# Reshaping a nanobody against PatD, swap by swap

The target is the heterocyst frequency control protein PatD from Cyanophyceae.

Target sequence: MVLPFTHRQNLQQFQQALTDLQHQTASSELNPAQLRESVQTLQALFQRQISPLLAEEGEAAIAPRVSSILTEIHKQLQLLAMDVTFLQVSRQSATGQQRLTQMRDRIATILRYCEPLLSAE

Starting nanobody, numbered sequentially along the chain: EVQLVESGGGLVQPGGSLRLSCAASGYTSSILFFGWYRQAPGKGREFVAAIFKDGDTNYADSVKGRFTISRDNSKNTVYLQMNSLRAEDTAVYYCAAYEGGGVDADYWGQGTQVTVSS

Every structure and binding outcome here is a computed prediction, untested by experiment.

## 1. What do T57→S, N58→I and V103→F do together?

In the starting nanobody, our first reference, CDR2's T57 has no steady contact and N58 rests against PatD's L79. V103, in CDR3, nestles among the target's Q40, A81 and V84, with a backbone hydrogen bond to T85.

Predicted affinity decreases sharply. The variant has no reliable placement on PatD, and the loss cannot be assigned to any one swap.

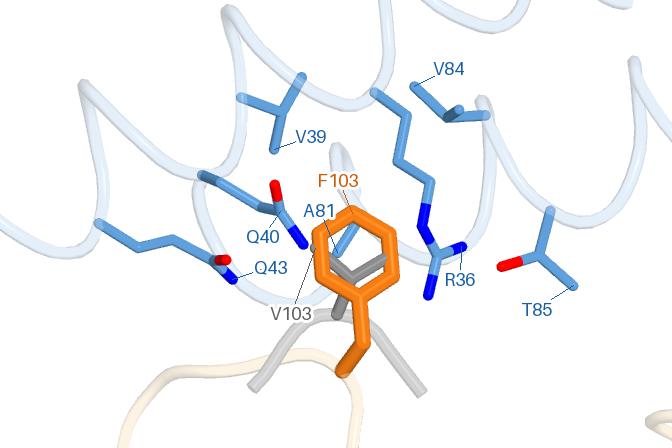
V103→F near PatD's Q40, A81, V84 and T85, with the old side chain gray, the new one orange and target residues blue. Dashes in these pictures mark polar contacts in a single prediction; some don't hold up in repeat predictions, and the text doesn't count them.

## 2. How about L32→I, F33→W and D56→E?

In CDR1, L32 grazes the target's Q78, while F33 lies against Q78 and M82. CDR2's D56 forms a salt bridge with PatD's K75, close to the like-charged E72.

The result is a large decrease in predicted affinity, with no dependable binding position. Each swap preserves chemical character, so shape or size may be the problem.

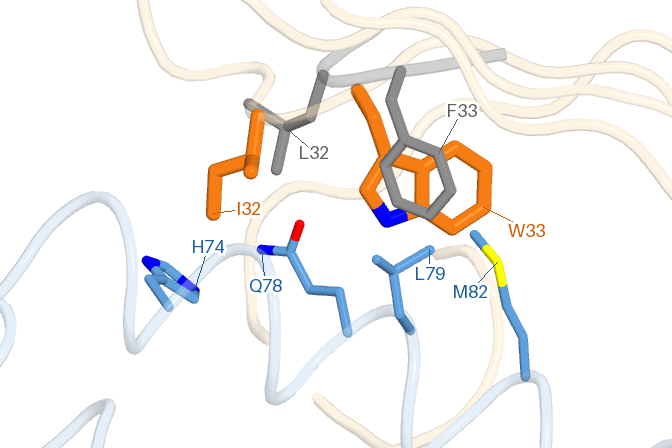
F33→W and L32→I beside the target's H74, Q78, L79 and M82.

## 3. What happens with D54→W?

The nanobody's D54, in CDR2, also forms a salt bridge with the target's K75.

Predicted affinity decreases steeply, and the complex becomes uncertain. Tryptophan removes the negative charge and adds considerable bulk, which suggests that this spot suits a small acidic partner for the lysine.

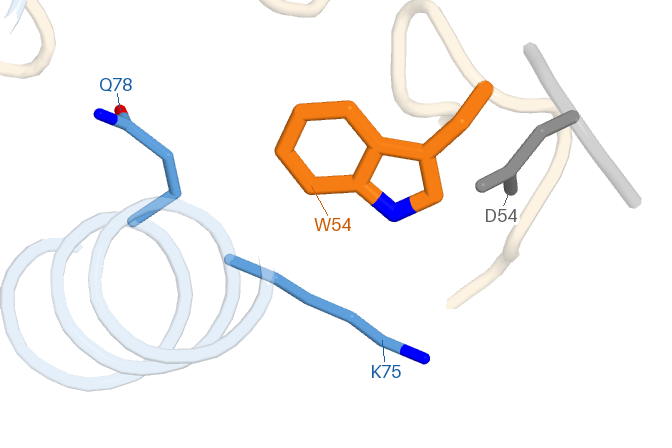
D54→W beside PatD's K75 and Q78.

## 4. How does F52→H fare?

F52, another CDR2 residue, presses its ring against the target's K75 and L79.

This swap brings a large decrease in predicted affinity and leaves the docking unresolved. Histidine is smaller and more polar, so it probably makes a poorer cover for the leucine and the lysine's hydrocarbon stem.

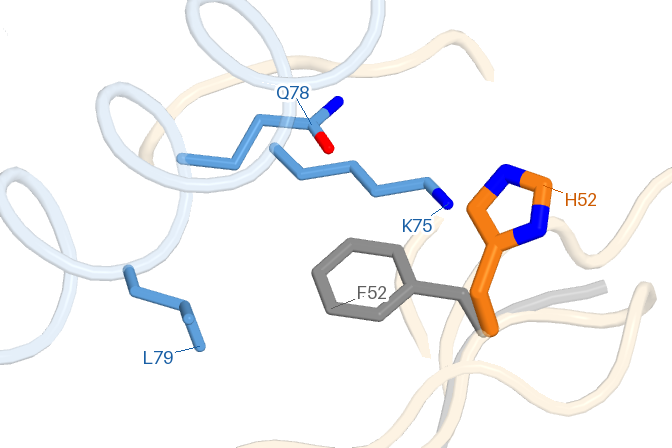
F52→H, laid onto the reference pose, with the target's K75, Q78 and L79.

## 5. What does L32→Y change?

The binder's L32 makes only glancing contact with PatD's Q78.

Predicted affinity increases, and this design becomes the reference. Y32 hydrogen-bonds to the target's H74 and lies along H74, K75 and Q78. Elsewhere, the binder's F33 gains contact with L79 and its D104 with T85. Tyrosine's reach and polar tip likely engage a stretch of helix that leucine leaves unused.

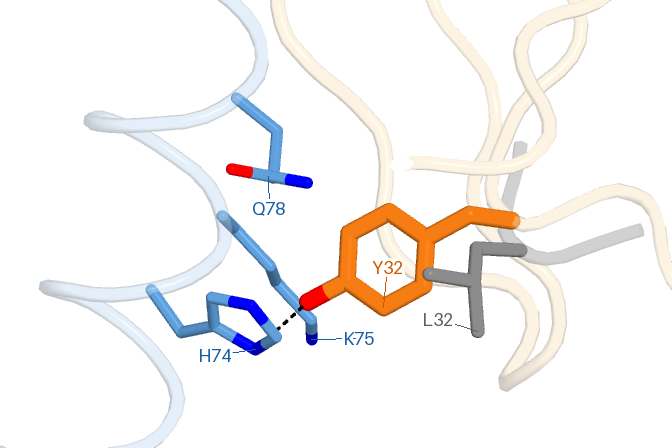
L32→Y next to the target's H74, K75 and Q78.

## 6. What comes of F33→M, D54→L and V103→F?

The binder's F33 now touches PatD's Q78, L79 and M82. D54 pairs with the target's K75, and V103 sits by Q40, A81, V84 and T85.

Predicted affinity decreases heavily, and no trustworthy pose emerges. Losing the D54 salt bridge is a plausible cause, as in round 3, though the other swaps may contribute.

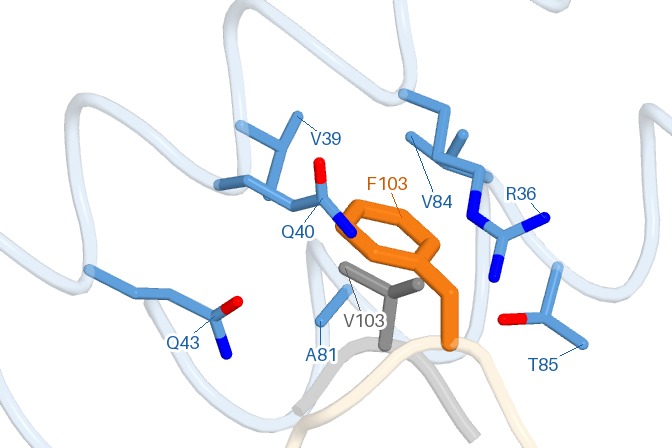
V103→F among PatD's Q40, A81, V84 and T85.

## 7. What about V103→F with A105→P?

Both are in CDR3, where V103 occupies the target's patch around A81 and A105 touches its M82.

There is a large decrease in predicted affinity, and the nanobody's position is unclear. Proline could distort the loop, or phenylalanine could crowd this version of it; the round cannot separate the two.

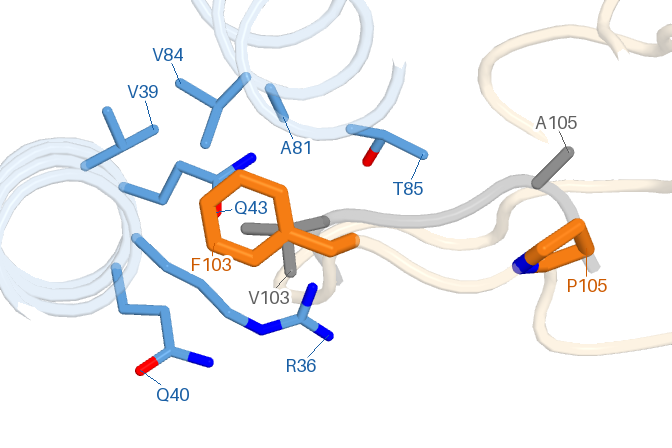
V103→F and A105→P, with the target's Q40, A81, V84 and T85.

## 8. Where do S30→N and Y32→S lead?

In CDR1, S30 has no lasting contact with PatD, while Y32 bonds to the target's H74 and leans on K75 and Q78.

Predicted affinity increases, and both swaps enter the reference. S32 trades the ring's contacts for a hydrogen bond to the target's Q78, and the binder's V103 picks up R36. A short polar side chain may fit Q78 more neatly. N30 still makes no steady contact, so serine is the likelier contributor, although neither swap is tested alone.

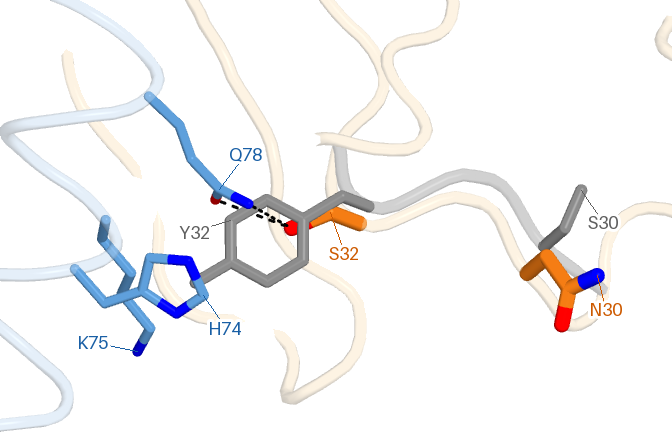
Y32→S and S30→N, with PatD's H74, K75 and Q78.

## 9. What follows from F33→R and Y98→G?

The binder's F33 contacts the target's Q78 and L79. Y98, in CDR3, hydrogen-bonds to PatD's Q43 and covers Q78 and M82.

Predicted affinity decreases substantially. The nanobody shifts: R33 meets Q78 and M82, G98 holds nothing steadily, and S32 loses its bond to Q78. New hydrogen bonds from the binder's framework to the target's D83 and Q102 apparently cannot make up for stripping two aromatic rings from a partly nonpolar surface.

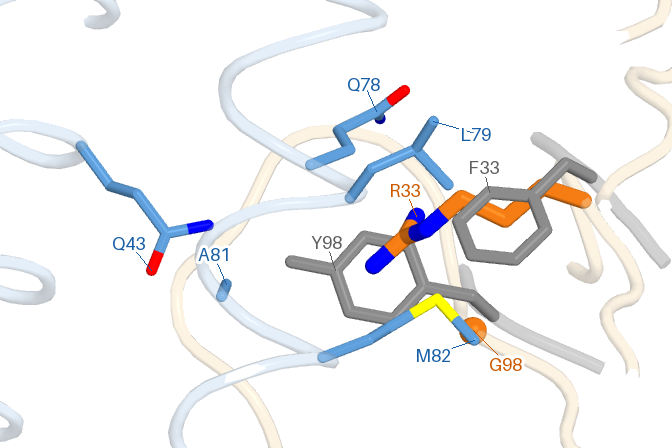
F33→R and Y98→G facing the target's Q43, Q78, L79 and M82.

## 10. What is the effect of G101→L?

G101, in the nanobody's CDR3, just brushes the target's Q43.

Predicted affinity decreases by a wide margin, with no convincing arrangement of the complex. So light a contact explains little, but the loop may depend on glycine's flexibility to keep its fit.

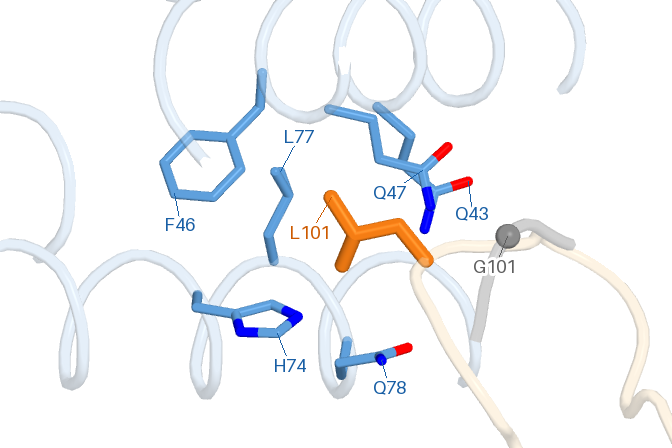
G101→L near PatD's Q43, F46, Q47, H74, L77 and Q78.

## 11. How do A50→H, G100→T and G102→I play out?

CDR2's A50 lightly touches the target's L79. In CDR3, G100 skims PatD's Q78, and the backbone of G102 hydrogen-bonds to Q43.

A large decrease in predicted affinity follows, and the binding geometry is left undefined. All three swaps enlarge very small residues, so crowding or loop strain is plausible, with no single culprit identified.

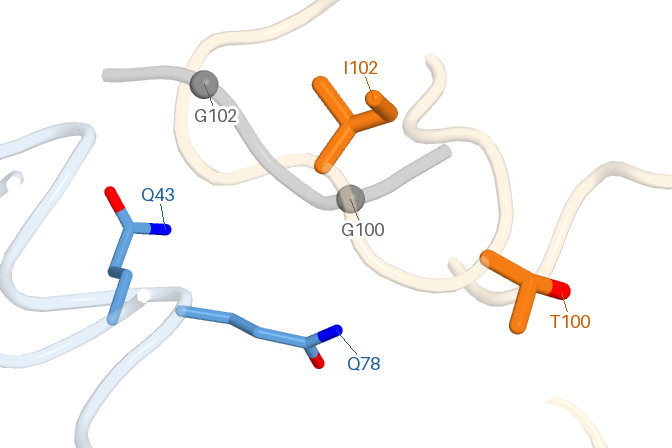
G102→I and G100→T, overlaid on the reference pose, with the target's Q43 and Q78.

## 12. What if S32→L, D56→L and Y98→N are combined?

The binder's S32 bonds to PatD's Q78, and D56 pairs with K75. Y98 links to the target's Q43 while covering Q78 and M82.

Predicted affinity decreases greatly, and the variant finds no clear seat on PatD. Leucine can supply neither the side-chain hydrogen bond nor the salt bridge, and asparagine lacks tyrosine's broad face. Any of these losses could matter.

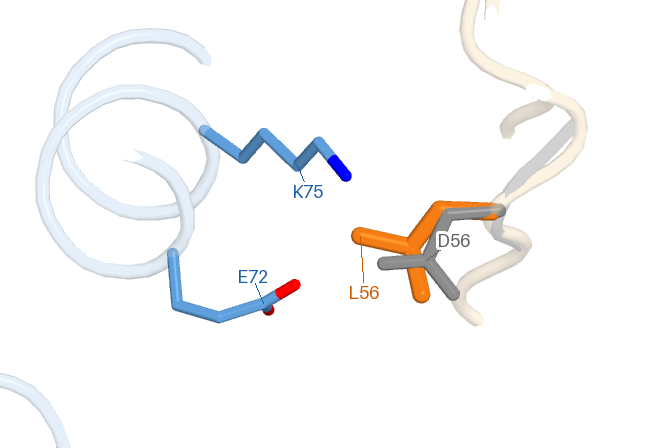
D56→L, placed on the reference pose, beside the target's E72 and K75.

## 13. What does S32→G do?

The binder's S32 offers its hydroxyl to the target's Q78.

Predicted affinity decreases. G32 only grazes Q78, and contacts rearrange elsewhere: the binder's E46 loses a salt bridge to PatD's R99, while its D104 gains one to R36. Serine's value therefore seems to include its hydrogen bond as well as its small size.

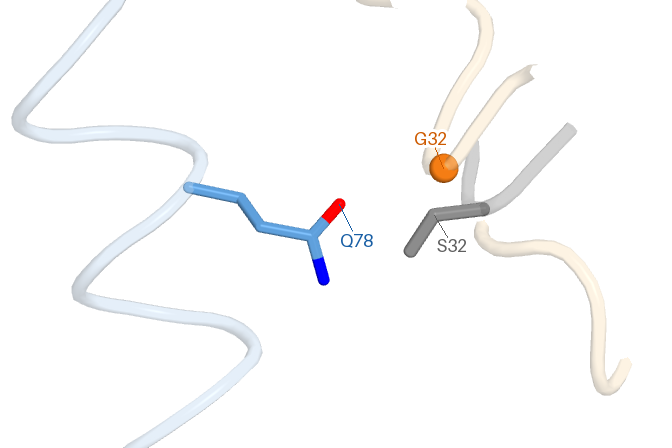
S32→G beside PatD's Q78.

## 14. What do N58→Y, G100→D and V103→F add up to?

The binder's N58 touches PatD's L79, and G100 skims Q78. V103 contacts the target's R36, Q40, A81 and V84, with a backbone bond to T85.

Predicted affinity increases, and all three swaps join the reference. Y58 hydrogen-bonds to the target's E72 and spreads over E72, K75 and L79. D100 only brushes H74 and Q78, and F103 keeps just Q40. The binder's F33 and D106 gain contact with M82, and Y98 with A81, while links to PatD's R99 and the bond from the binder's G102 to Q43 disappear.

Tyrosine's ring and hydroxyl suit this mixed nonpolar and charged patch, making Y58 an appealing but unproven explanation. V103→F, present in three earlier losses, is tolerated in this combination.

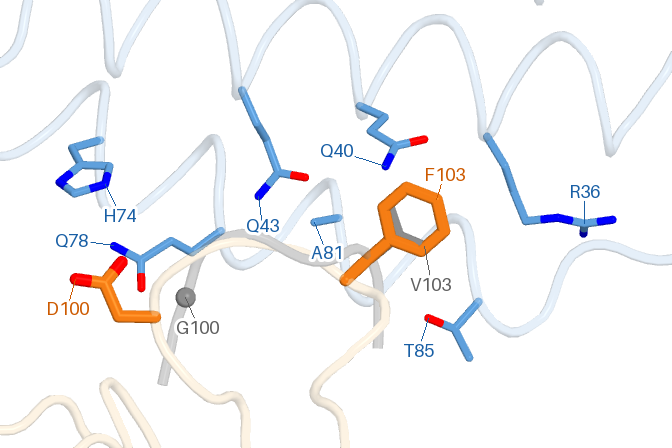
V103→F and G100→D, with the target's R36, Q40, H74, Q78, A81 and T85.

## 15. How does the design respond to S32→Y, G101→L and D104→E?

The binder's S32 bonds to PatD's Q78, G101 now has no steady contact, and CDR3's D104 grazes the target's Q40.

Predicted affinity decreases sharply, despite many new contacts. Y32 meets the target's H74 and bonds to the backbone of K75, L101 lodges among Q43, F46, Q47, H74, L77 and Q78, and E104 forms a salt bridge with R36. But the pose shifts, separating the binder's Y58 from its bond to E72, F33 from L79 and R45 from F86. The gains likely cost a better overall fit.

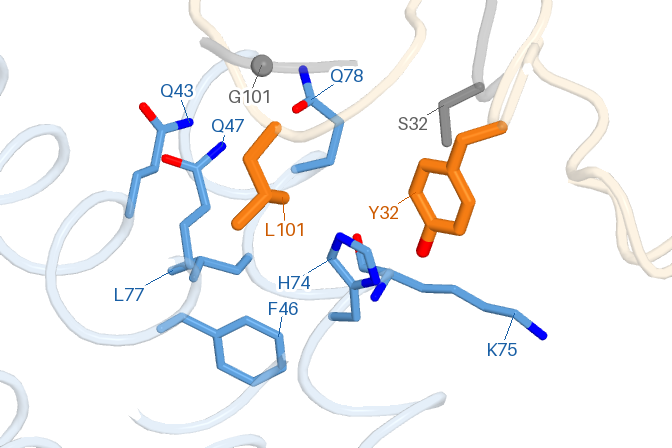
G101→L and S32→Y near PatD's Q43, F46, Q47, H74, K75, L77 and Q78.

## 16. What about pairing S32→Y with D56→E?

The binder's S32 is bonded to the target's Q78, and D56 bridges to K75 close to E72.

The decrease in predicted affinity is large. E56 keeps the same charged neighbors, while Y32 rests on PatD's H74 and Q78 without serine's bond. The binder's F33 loses L79, and Y98 loses Q43 and Q78. That pattern points toward the tyrosine, though this pair alone cannot establish it.

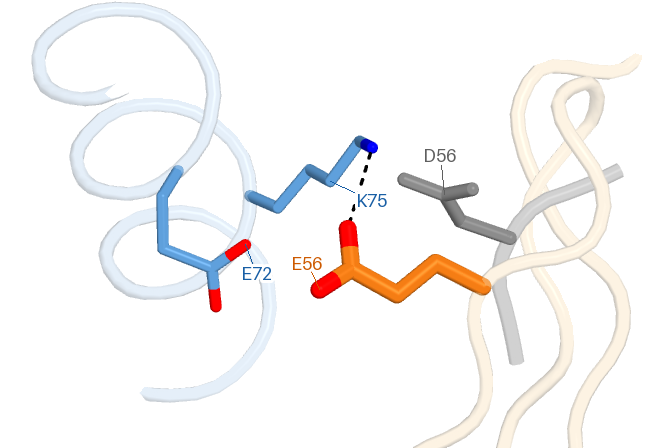
D56→E beside the target's E72 and K75.

## 17. Where do F52→Q, D54→Q and D100→R leave things?

The binder's F52 covers PatD's K75 and L79, D54 pairs with K75, and D100 lightly touches H74 and Q78.

Predicted affinity decreases steeply, with no credible docking. Changing F52 or D54 alone was already costly in rounds 3 and 4, so losing the ring and the charge could suffice. The arginine's effect is unknown.

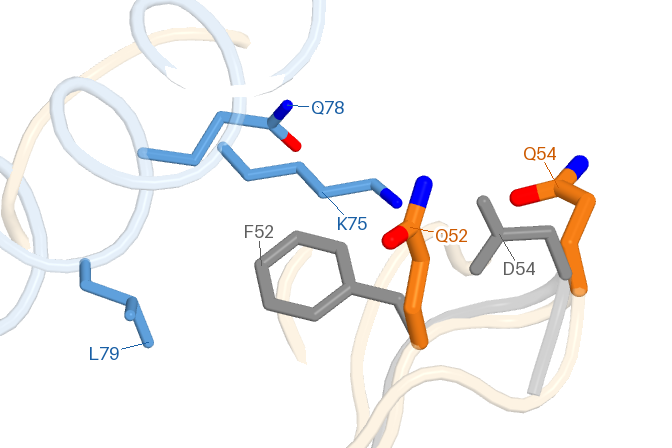
F52→Q and D54→Q, superimposed on the reference pose, with the target's K75, Q78 and L79.

## 18. What does S32→Y do by itself?

Only the binder's S32, the hydrogen-bond partner of PatD's Q78, changes here.

Predicted affinity decreases markedly. Y32 bonds to the target's H74 and touches Q78, much as in round 5, and CDR3 gains backbone bonds to Q43 and Q78. Yet the binder's F33 again loses L79, and Y98 loses Q43 and Q78. Tyrosine beats leucine in the starting design, but here it seems to displace more useful contacts. This swap could also account for the losses in rounds 15 and 16.

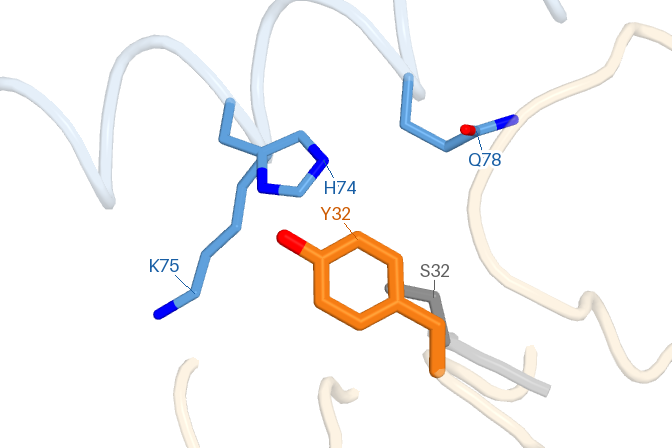
S32→Y against PatD's H74, K75 and Q78.

## 19. What happens with D54→V and D56→F?

Both of these binder aspartates form salt bridges with the target's K75, and D56 also lies near E72.

Predicted affinity decreases drastically, and the pose is indeterminate. Any relief from repulsion by E72 is probably outweighed by leaving K75 without either acidic partner.

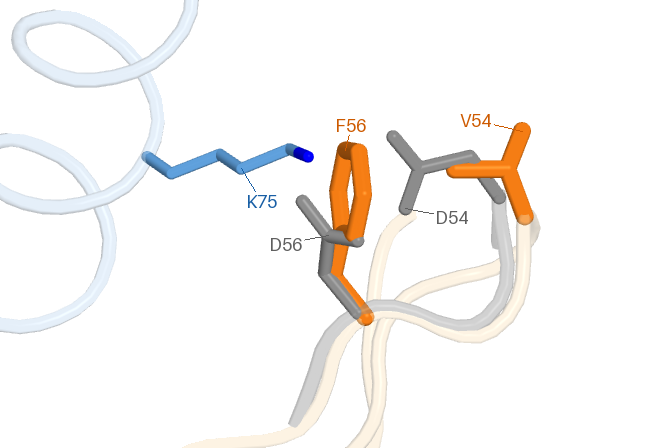
D56→F and D54→V around the target's K75.

## What PatD wants from a binder

The best design comes from round 14 and carries S30→N, L32→S, N58→Y, G100→D and V103→F. Its interface is confidently modelled, and its predicted affinity increases greatly over the start.

Final sequence: EVQLVESGGGLVQPGGSLRLSCAASGYTSNISFFGWYRQAPGKGREFVAAIFKDGDTYYADSVKGRFTISRDNSKNTVYLQMNSLRAEDTAVYYCAAYEDGGFDADYWGQGTQVTVSS

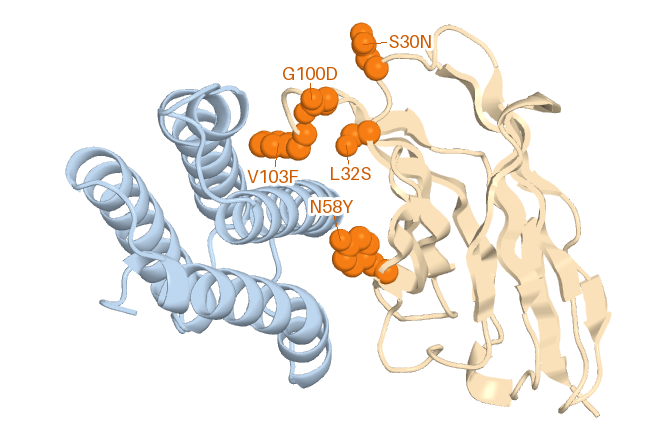
The final complex, with PatD pale blue, the nanobody pale orange and the side chains that differ from the start as orange spheres.

The predictions favor a binder that covers PatD's helical stretch from E72 to F86 with aromatic rings and a few well-placed polar groups. Around the target's K75, they favor acidic residues at binder positions 54 and 56, most clearly 54, and a nonpolar ring at 52. Tyrosine at 58 fits alongside, reaching E72 and L79, although it is never tested alone.

Around the target's Q78 and M82, the favored design has aromatic F33 and Y98, the latter also bonding to Q43, and a small hydrogen-bonding serine at 32. Its framework residues Y37, R45 and W108 extend the cover over PatD's M82 and F86.

The predictions disfavor removing the charge at binder position 54, making 52 polar, putting leucine in place of G101, or exchanging S32 for glycine or tyrosine. Above all, they disfavor new contacts that pull the binder's F33 and Y98 away from their existing partners.